The target is a transcription elongation factor GreA/GreB C-terminal domain-containing protein from Bacteroidota.

Target sequence: MIQAAEQEIVLTTGIYDLIKDHVRRKKVTVEEEEVLKNQLKKAKQVTRKNLPLDVVTIDTKVTVKNKTTNQEEIYTLVAPDRAKRRNNTESILSTIGLALVGCKIGDVIHWNFNTEQKELEIVNVERLV

Starting minibinder, the first parent sequence: SRELTEEEILDAIEEIEEQIEPASKNALRNKKKELLKFFGKSKEQVLKLLDEKEFEKKAAEFEKTLSKEEKESFEAFKEDIEKVLEKLRKKAQ

Backbone model:
């Protein structure tokens, strides 16, 4: 069962629209669609200038702690058209990108990755630009 | 026109695969294998799809296997694949 961050996520308008279109085009699971629509409804939309530095967005390097394995995982989130496996980059619209976007350091998220549910805590966010 | 590099073709293959993954999460959830088969992971398949007539032929063949709901999702997928292919065509010019 997917459980998004308890607190309101914060998005730039561009990222909000990108996620909304992705959901509208049925590019997420039915379970994800329900959660993401609710997140978008509650999201605070801000300009890039007013986006807090500890919030996950496009062009961030995000460190999460997988609470089940107690291992850290690092994701570099980029625009969909710049994601390359050989560059170790993930699309902001990938499963992990959708789970983390708009969340901040300290948030805990439950999300399904293929058949595995993960509990992830955001421990660091580094803007790359 | 110029000959496409191996890397350019492999990038396009990866981009197509990346469109198949989200397309197969909802209405097309039972069609992932078939999407890969028709729009494929091979150099030869991608190069064939650069011919717009061949792309439309393969898309029409695949569409015959789809329910009404699946066809709606397939149209969005088809648009995304056309964008990947058009980007590759421009590199061959």
């Amino acid at each position: 069962m997917i459980q998004a961050a308890e607190q309101e996520i914060v998005l730039t308008t561009g990222i909000y629209d990108l996620i909304k279109d992705h959901v509208r085009r049925k590019k997420v699971t039915v379970e994800e669609e329900e959660v993401l629509k609710n997140q978008l409804k509650k999201a605070k939309q801000v300009t890039r200038k007013n986006l807090p530095l500890d919030v996950v967005t496009i062009d961030t390097k995000v460190t999460v702690k997988n609470k089940t394995t107690n291992q850290e995982e690092i994701y570099t989130l980029v625009a969909p058209d710049r994601a390359k496996r050989r560059n170790n980059t993930e699309s902001i619209l990938s499963t992990i990108g959708l789970a983390l976007v708009g969340c901040k350091i300290g948030d805990v998220i439950h999300w399904n990755f293929n058949t595995e549910q993960k509990e992830l805590e955001i421990v660091n966010v580094e803007r790359l630009v | 026109s110029r000959e496409l590099t191996e890397e350019e073709i492999l990038d396009a293959i990866e981009e197509i695969e990346e469109q198949i993954e989200p397309a197969s999460k909802n209405a097309l959830r039972n069609k992932k294998k078939e999407l890969l088969k028709f729009f494929g992971k091979s150099k030869e398949q991608v190069l064939k799809l650069l011919d717009e007539k061949e792309f439309e032929k393969k898309a029409a063949e695949f569409e015959k296997t789809l329910s009404k709901e699946e066809k709606e999702s397939f149209e969005a997928f088809k648009e995304d694949i056309e964008k990947v292919l058009e980007k590759l065509r421009k590199k061959a010019q």

All structures and binding changes here are computed predictions, not measurements.

## Candidate 1

Problem: Sort E7Y/D11S into one of three bins: stronger binder, weaker binder, or no change.

Solution: A much weaker binder, by prediction. In the parent sequence, both helix 1 acids form salt bridges with target R86. Tyrosine and serine lack their charge, and no reliable pose emerges. Neither mutation can be blamed alone.

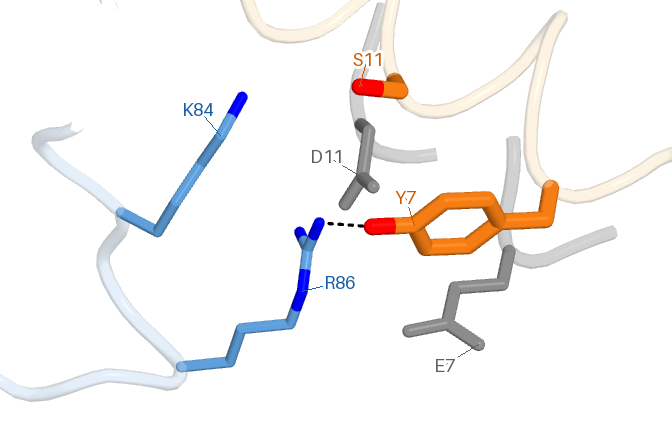
E7Y/D11S near target K84 and R86, with old side chains gray, new ones orange and target residues blue. Only one of the repeated predictions is pictured each time, with dashes for its possible hydrogen bonds; a bond that most other predictions lack is treated as absent in the text.

## Candidate 2

Problem: Is K25R likely to hurt the interaction with the target?

Solution: Yes, it is predicted to hurt. Binder K25, in helix 1, lies against target K27, V28 and T29, forms a salt bridge with E32 and hydrogen-bonds to T95. Arginine keeps the charge yet leaves the pose uncertain, suggesting that shape matters here.

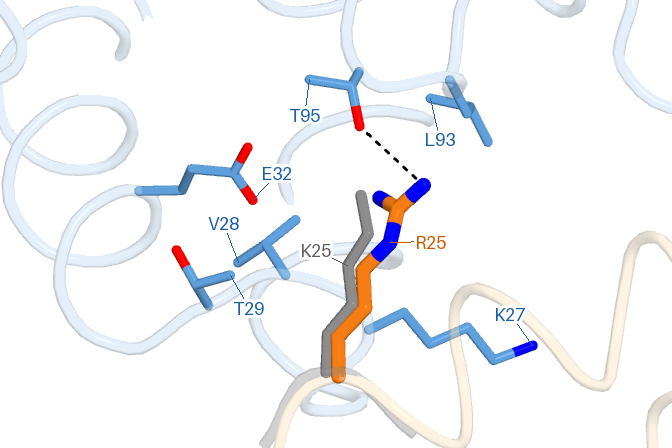
K25R among target K27, V28, T29, E32, L93 and T95.

## Candidate 3

Problem: Would E17Q/K25V be preferred over the parent sequence for engaging the target?

Solution: No, the parent is predicted to bind far better. Glutamine removes the helix 1 charge that pairs with target R85, and valine cannot make lysine's polar bonds to target E32 and T95. The candidate has no dependable pose to inspect.

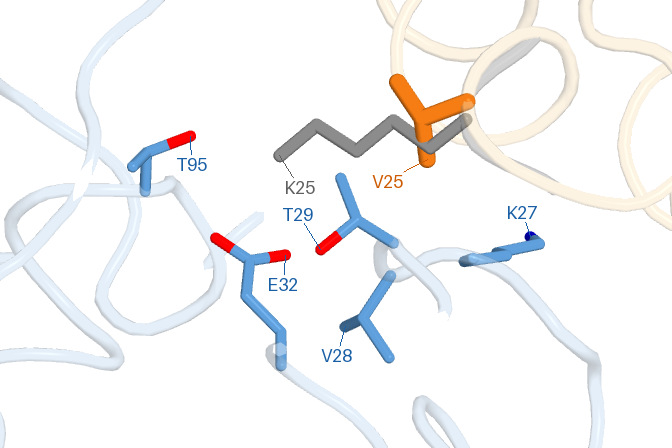
K25V beside target K27, V28, T29, E32 and T95.

## Candidate 4

Problem: Would you expect K25L to destabilise the binder–target complex?

Solution: Yes, the modelled complex is greatly destabilised, and its pose is unclear. Leucine offers hydrocarbon but no polar tip for target E32 or T95, so packing alone seems insufficient at this position.

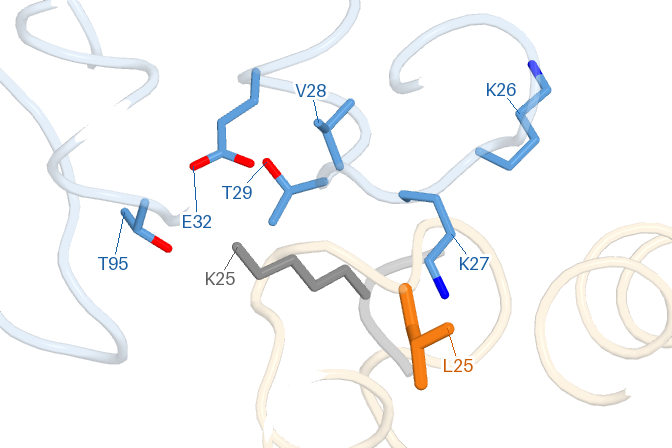
K25L with target K26 through T29, E32 and T95.

## Candidate 5

Problem: Which bin fits E14Q/N26E: stronger binder, weaker binder, or no change?

Solution: Weaker binder, as computed. In the parent, helix 1 residue E14 pairs with target R85, while loop residue N26 rests on target K26 and hydrogen-bonds to the V28 backbone. Glutamate cannot donate a hydrogen bond as asparagine can, a possible cause that the uncertain pose leaves unconfirmed.

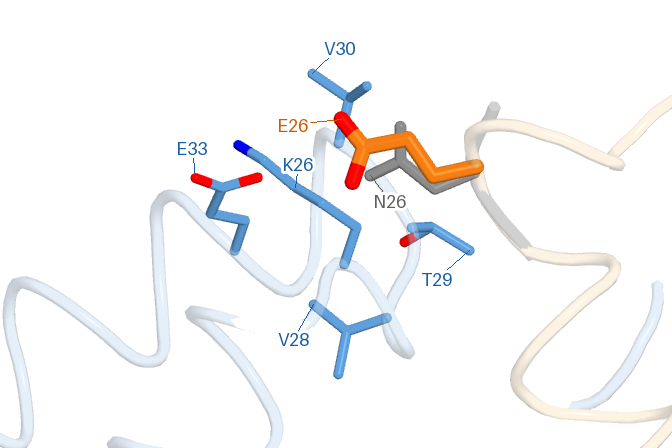
N26E near target K26, V28, T29, V30 and E33.

## Candidate 6

Problem: Is E14Q alone likely to hurt the interaction?

Solution: No, predicted binding stays about the same. Glutamine gives up the salt bridge to target R85, but hydrogen-bonds to the A83 and R85 backbone and lies against K84 and R85. This points to N26E as the likelier liability in candidate 5. The parent is unchanged.

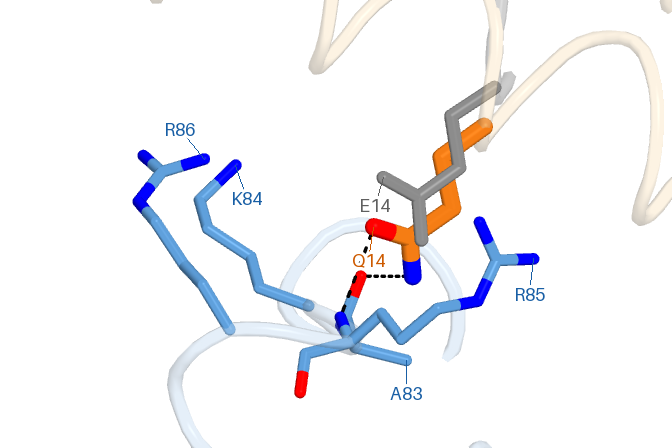
E14Q beside target A83, K84, R85 and R86.

## Candidate 7

Problem: Would D80I be preferred over the parent sequence?

Solution: No, the parent is expected to bind much better. Binder D80, in helix 5, forms a salt bridge with target K27. Isoleucine cannot, and no trustworthy pose results, suggesting that this charge pair helps position the binder.

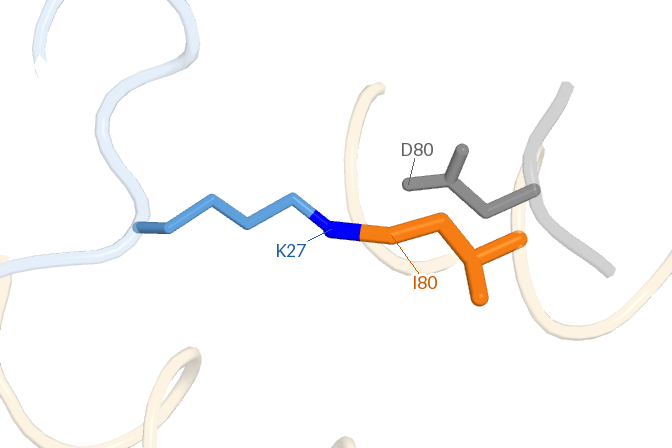
D80I opposite target K27.

## Candidate 8

Problem: Would you expect P22V to destabilise the complex?

Solution: No, the complex is predicted to be stabilised. Both proline and valine sit against target K27, so the contacts do not explain the gain. Valine restores a backbone NH, which may suit helix 1. P22V joins the parent sequence.

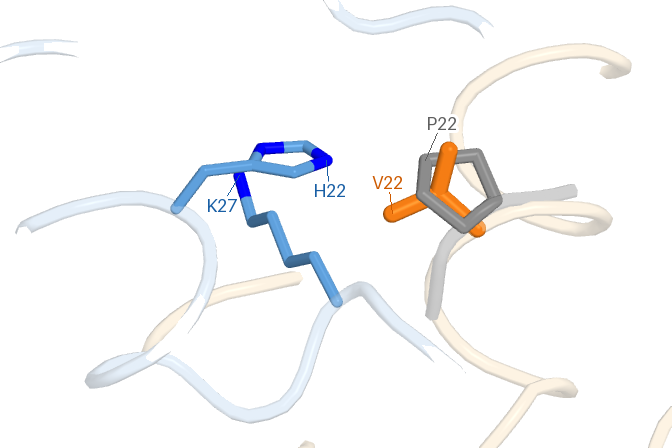
P22V near target H22 and K27.

## Candidate 9

Problem: Sort E14L: stronger binder, weaker binder, or no change.

Solution: Weaker binder, in the model. Leucine loses glutamate's hold on target R85 and finds no lasting partner. The pose shifts: binder N26 gains a hydrogen bond to target E33, but binder D11 loses its salt bridges to target K84 and R86. Since glutamine is tolerated, hydrogen bonding probably matters more than charge here.

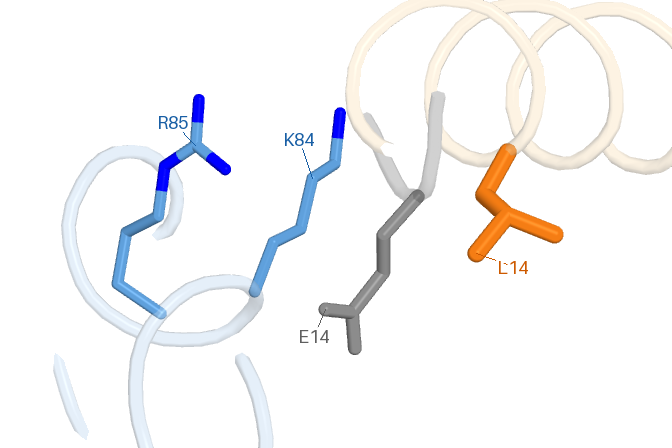
E14L with target K84 and R85.

## Candidate 10

Problem: Is E14D/K25S likely to harm the interaction?

Solution: Yes, the predicted harm is large, and the binder cannot be placed with confidence. Both side chains shorten, so aspartate may fall short of target R85, and serine of target E32 and T95. Their effects cannot be separated.

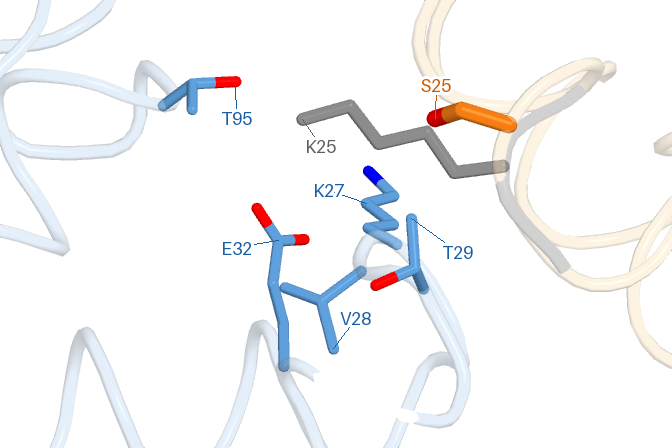
K25S, laid onto the earlier design's pose, with target K27, V28, T29, E32 and T95.

## Candidate 11

Problem: Would S73Q/A76V be favored over the parent sequence for engaging the target?

Solution: Yes, it is predicted to bind far better. In helix 5, S73 only grazes target K26, whereas the longer Q73 hydrogen-bonds to the target R25 backbone. Binder V76 brushes target K27, where alanine has no steady contact. Binder E14 loses its salt bridge to target R85, but the added reach apparently outweighs that. Both mutations enter the parent, their separate contributions unknown.

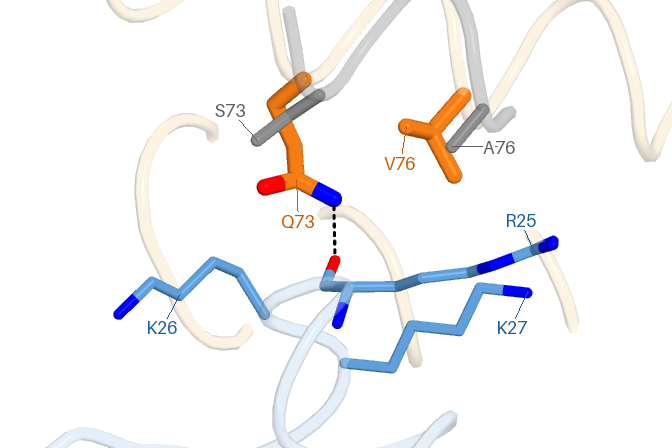
S73Q/A76V beside target R25, K26 and K27.

## Candidate 12

Problem: Should K25N be expected to destabilise the complex?

Solution: No, computed stability stays about the same. Asparagine loses the bonds to target E32 and T95, but hydrogen-bonds to the K27 backbone and nestles against K27, V28 and T29. Binder E14 also regains its salt bridge to target R85. A well-placed amide can apparently replace the charge in this parent, which nonetheless keeps K25.

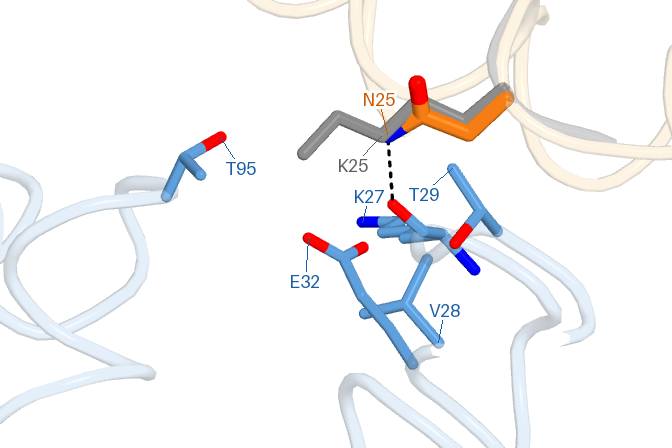
K25N among target K27, V28, T29, E32 and T95.

## Candidate 13

Problem: Where does Q19F/Q73S belong: stronger binder, weaker binder, or no change?

Solution: A far weaker binder, by prediction. Position 19 in helix 1 only skims target K27 with either side chain. Serine 73 loses the hydrogen bond to the target R25 backbone; binder E7 also lets go of target R86, and binder K25 of target E32. This hints that Q73 matters, though Q19F may contribute.

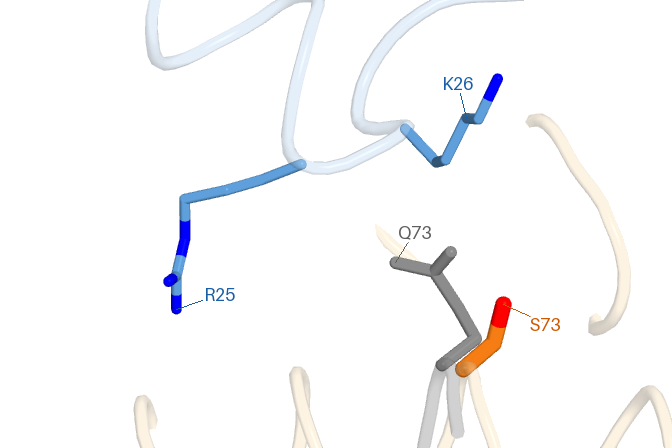
Q73S near target R25 and K26.

## Candidate 14

Problem: Is E7D/K25R likely to hurt the interaction?

Solution: Yes, modelled binding weakens. The shorter D7 still touches target R86 but loses the salt bridge. Binder R25 keeps contact with target V28, T29 and T95 and adds a hydrogen bond to the K27 backbone, yet no longer pairs with E32. The result echoes K25R alone, leaving the role of E7D open.

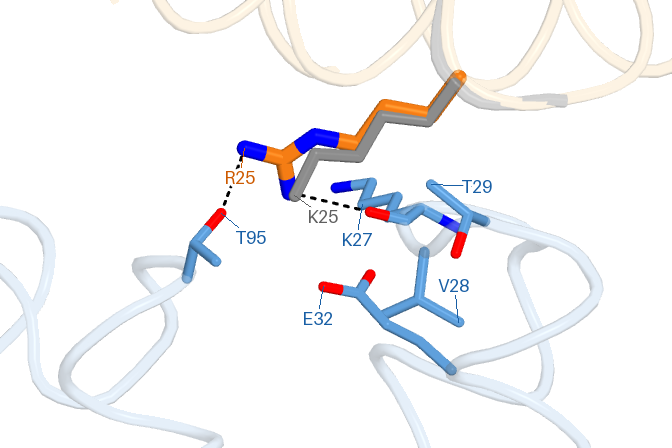
K25R with target K27, V28, T29, E32 and T95.

## Candidate 15

Problem: Would E18F be preferred over the parent sequence?

Solution: Yes, it is expected to bind better. Binder E18, in helix 1, has no consistent partner, while phenylalanine settles against target S91 and L93, plausibly burying nonpolar surface. Binder V22 also gains contact with target H22, and binder D80 a salt bridge to target R25. E18F is carried forward.

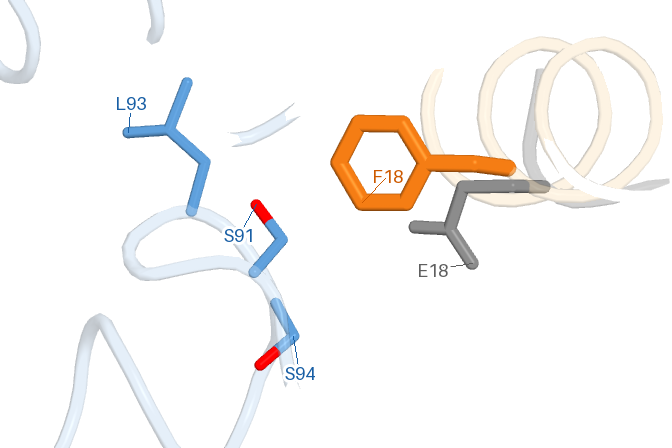
E18F beside target S91, L93 and S94.

## Candidate 16

Problem: Would you expect K87R to destabilise the complex?

Solution: No, predicted stability is essentially unchanged. Either basic side chain in helix 5 makes only glancing contact with target D81, so the position seems peripheral. The parent keeps K87.

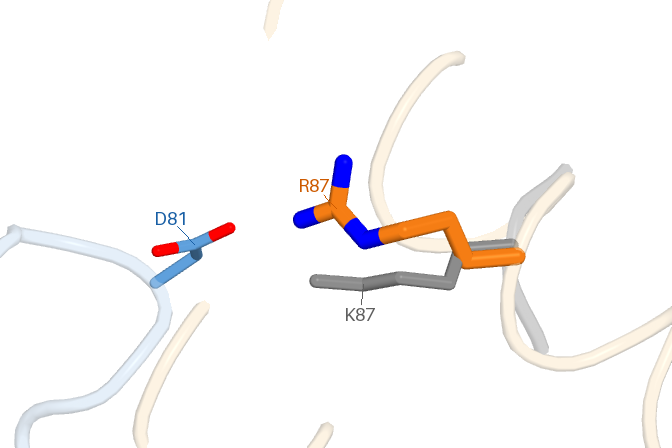
K87R near target D81.

## Candidate 17

Problem: Assign E7M to a bin: stronger binder, weaker binder, or no change.

Solution: No appreciable change is predicted. Methionine loses the salt bridge to target R86 but still lies along that arginine, suggesting that this binder charge is dispensable. The mutation is not kept.

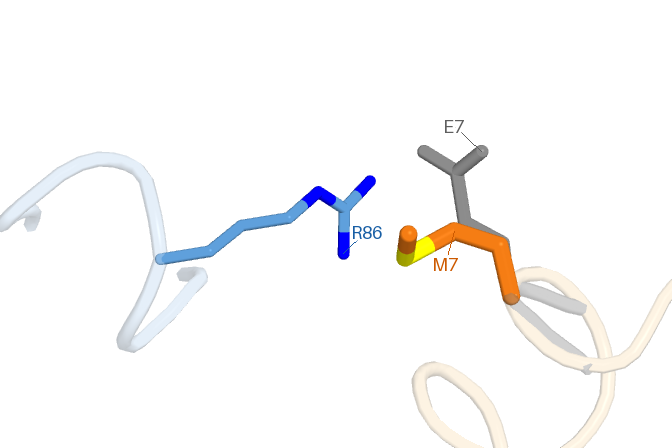
E7M beside target R86.

## Candidate 18

Problem: Is E17Q alone likely to hurt the interaction?

Solution: No, the computed interaction stays about the same. Glutamine loses contact with target R85, and binder E7 loses its packing against target R86. Binder E14 may compensate, newly touching target K84 and R86 and hydrogen-bonding to the R86 backbone. The parent keeps E17.

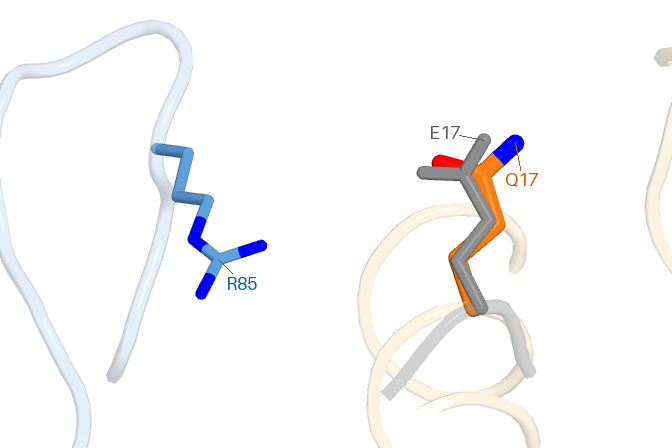
E17Q with target R85.

## Candidate 19

Problem: Would E14Q be preferred over the current parent sequence?

Solution: No; neither is predicted to bind better. As in candidate 6, glutamine trades the salt bridge to target R85 for a hydrogen bond to the A83 backbone and contact with K84, while still holding the R85 backbone. Binder E7 loses its salt bridge to target R86. The parent keeps E14.

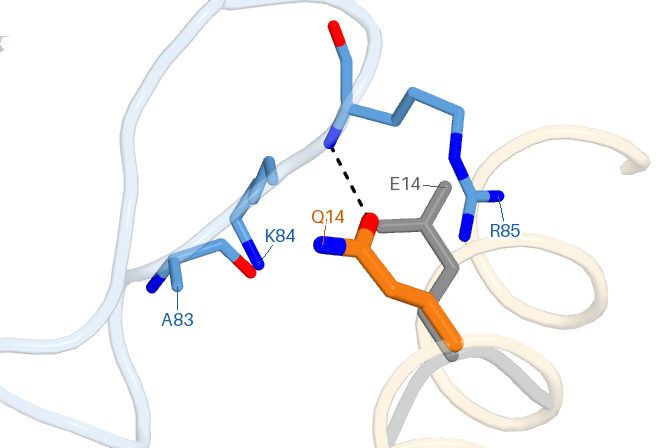
E14Q beside target A83, K84 and R85.

## What the target wants

The best design carries E18F/P22V/S73Q/A76V and is predicted to bind far better than the start, with a confidently modelled interface.

Final sequence: SRELTEEEILDAIEEIEFQIEVASKNALRNKKKELLKFFGKSKEQVLKLLDEKEFEKKAAEFEKTLSKEEKEQFEVFKEDIEKVLEKLRKKAQ

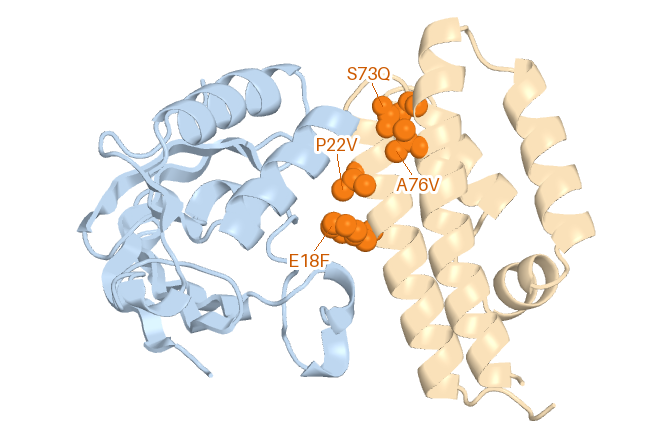
The final complex, with the target pale blue, the binder pale orange and the side chains of E18F/P22V/S73Q/A76V as orange spheres.

The predictions favor acidic binder residues facing the target's basic stretches: D11, E14, E17 and E7 toward target K84 through R86, and E79 and D80 toward target R25 and K27. The binder can spare the charge at 7, 14 or 17 singly, but position 14 appears to need a hydrogen-bonding side chain such as glutamate or glutamine. Binder position 25 favors lysine or asparagine against target K27 through T29, with binder N26 holding the target backbone alongside.

The predicted gains come with an aromatic ring at binder 18 against target S91 and L93, valine at 22 against target H22 and K27, and the pairing of glutamine at 73 with valine at 76 around target R25. The predictions argue against leucine at binder 14 or 25, arginine at 25 and isoleucine at 80. D11S, N26E, Q73S and valine or serine at 25 also warrant caution, though each is tested only alongside another mutation.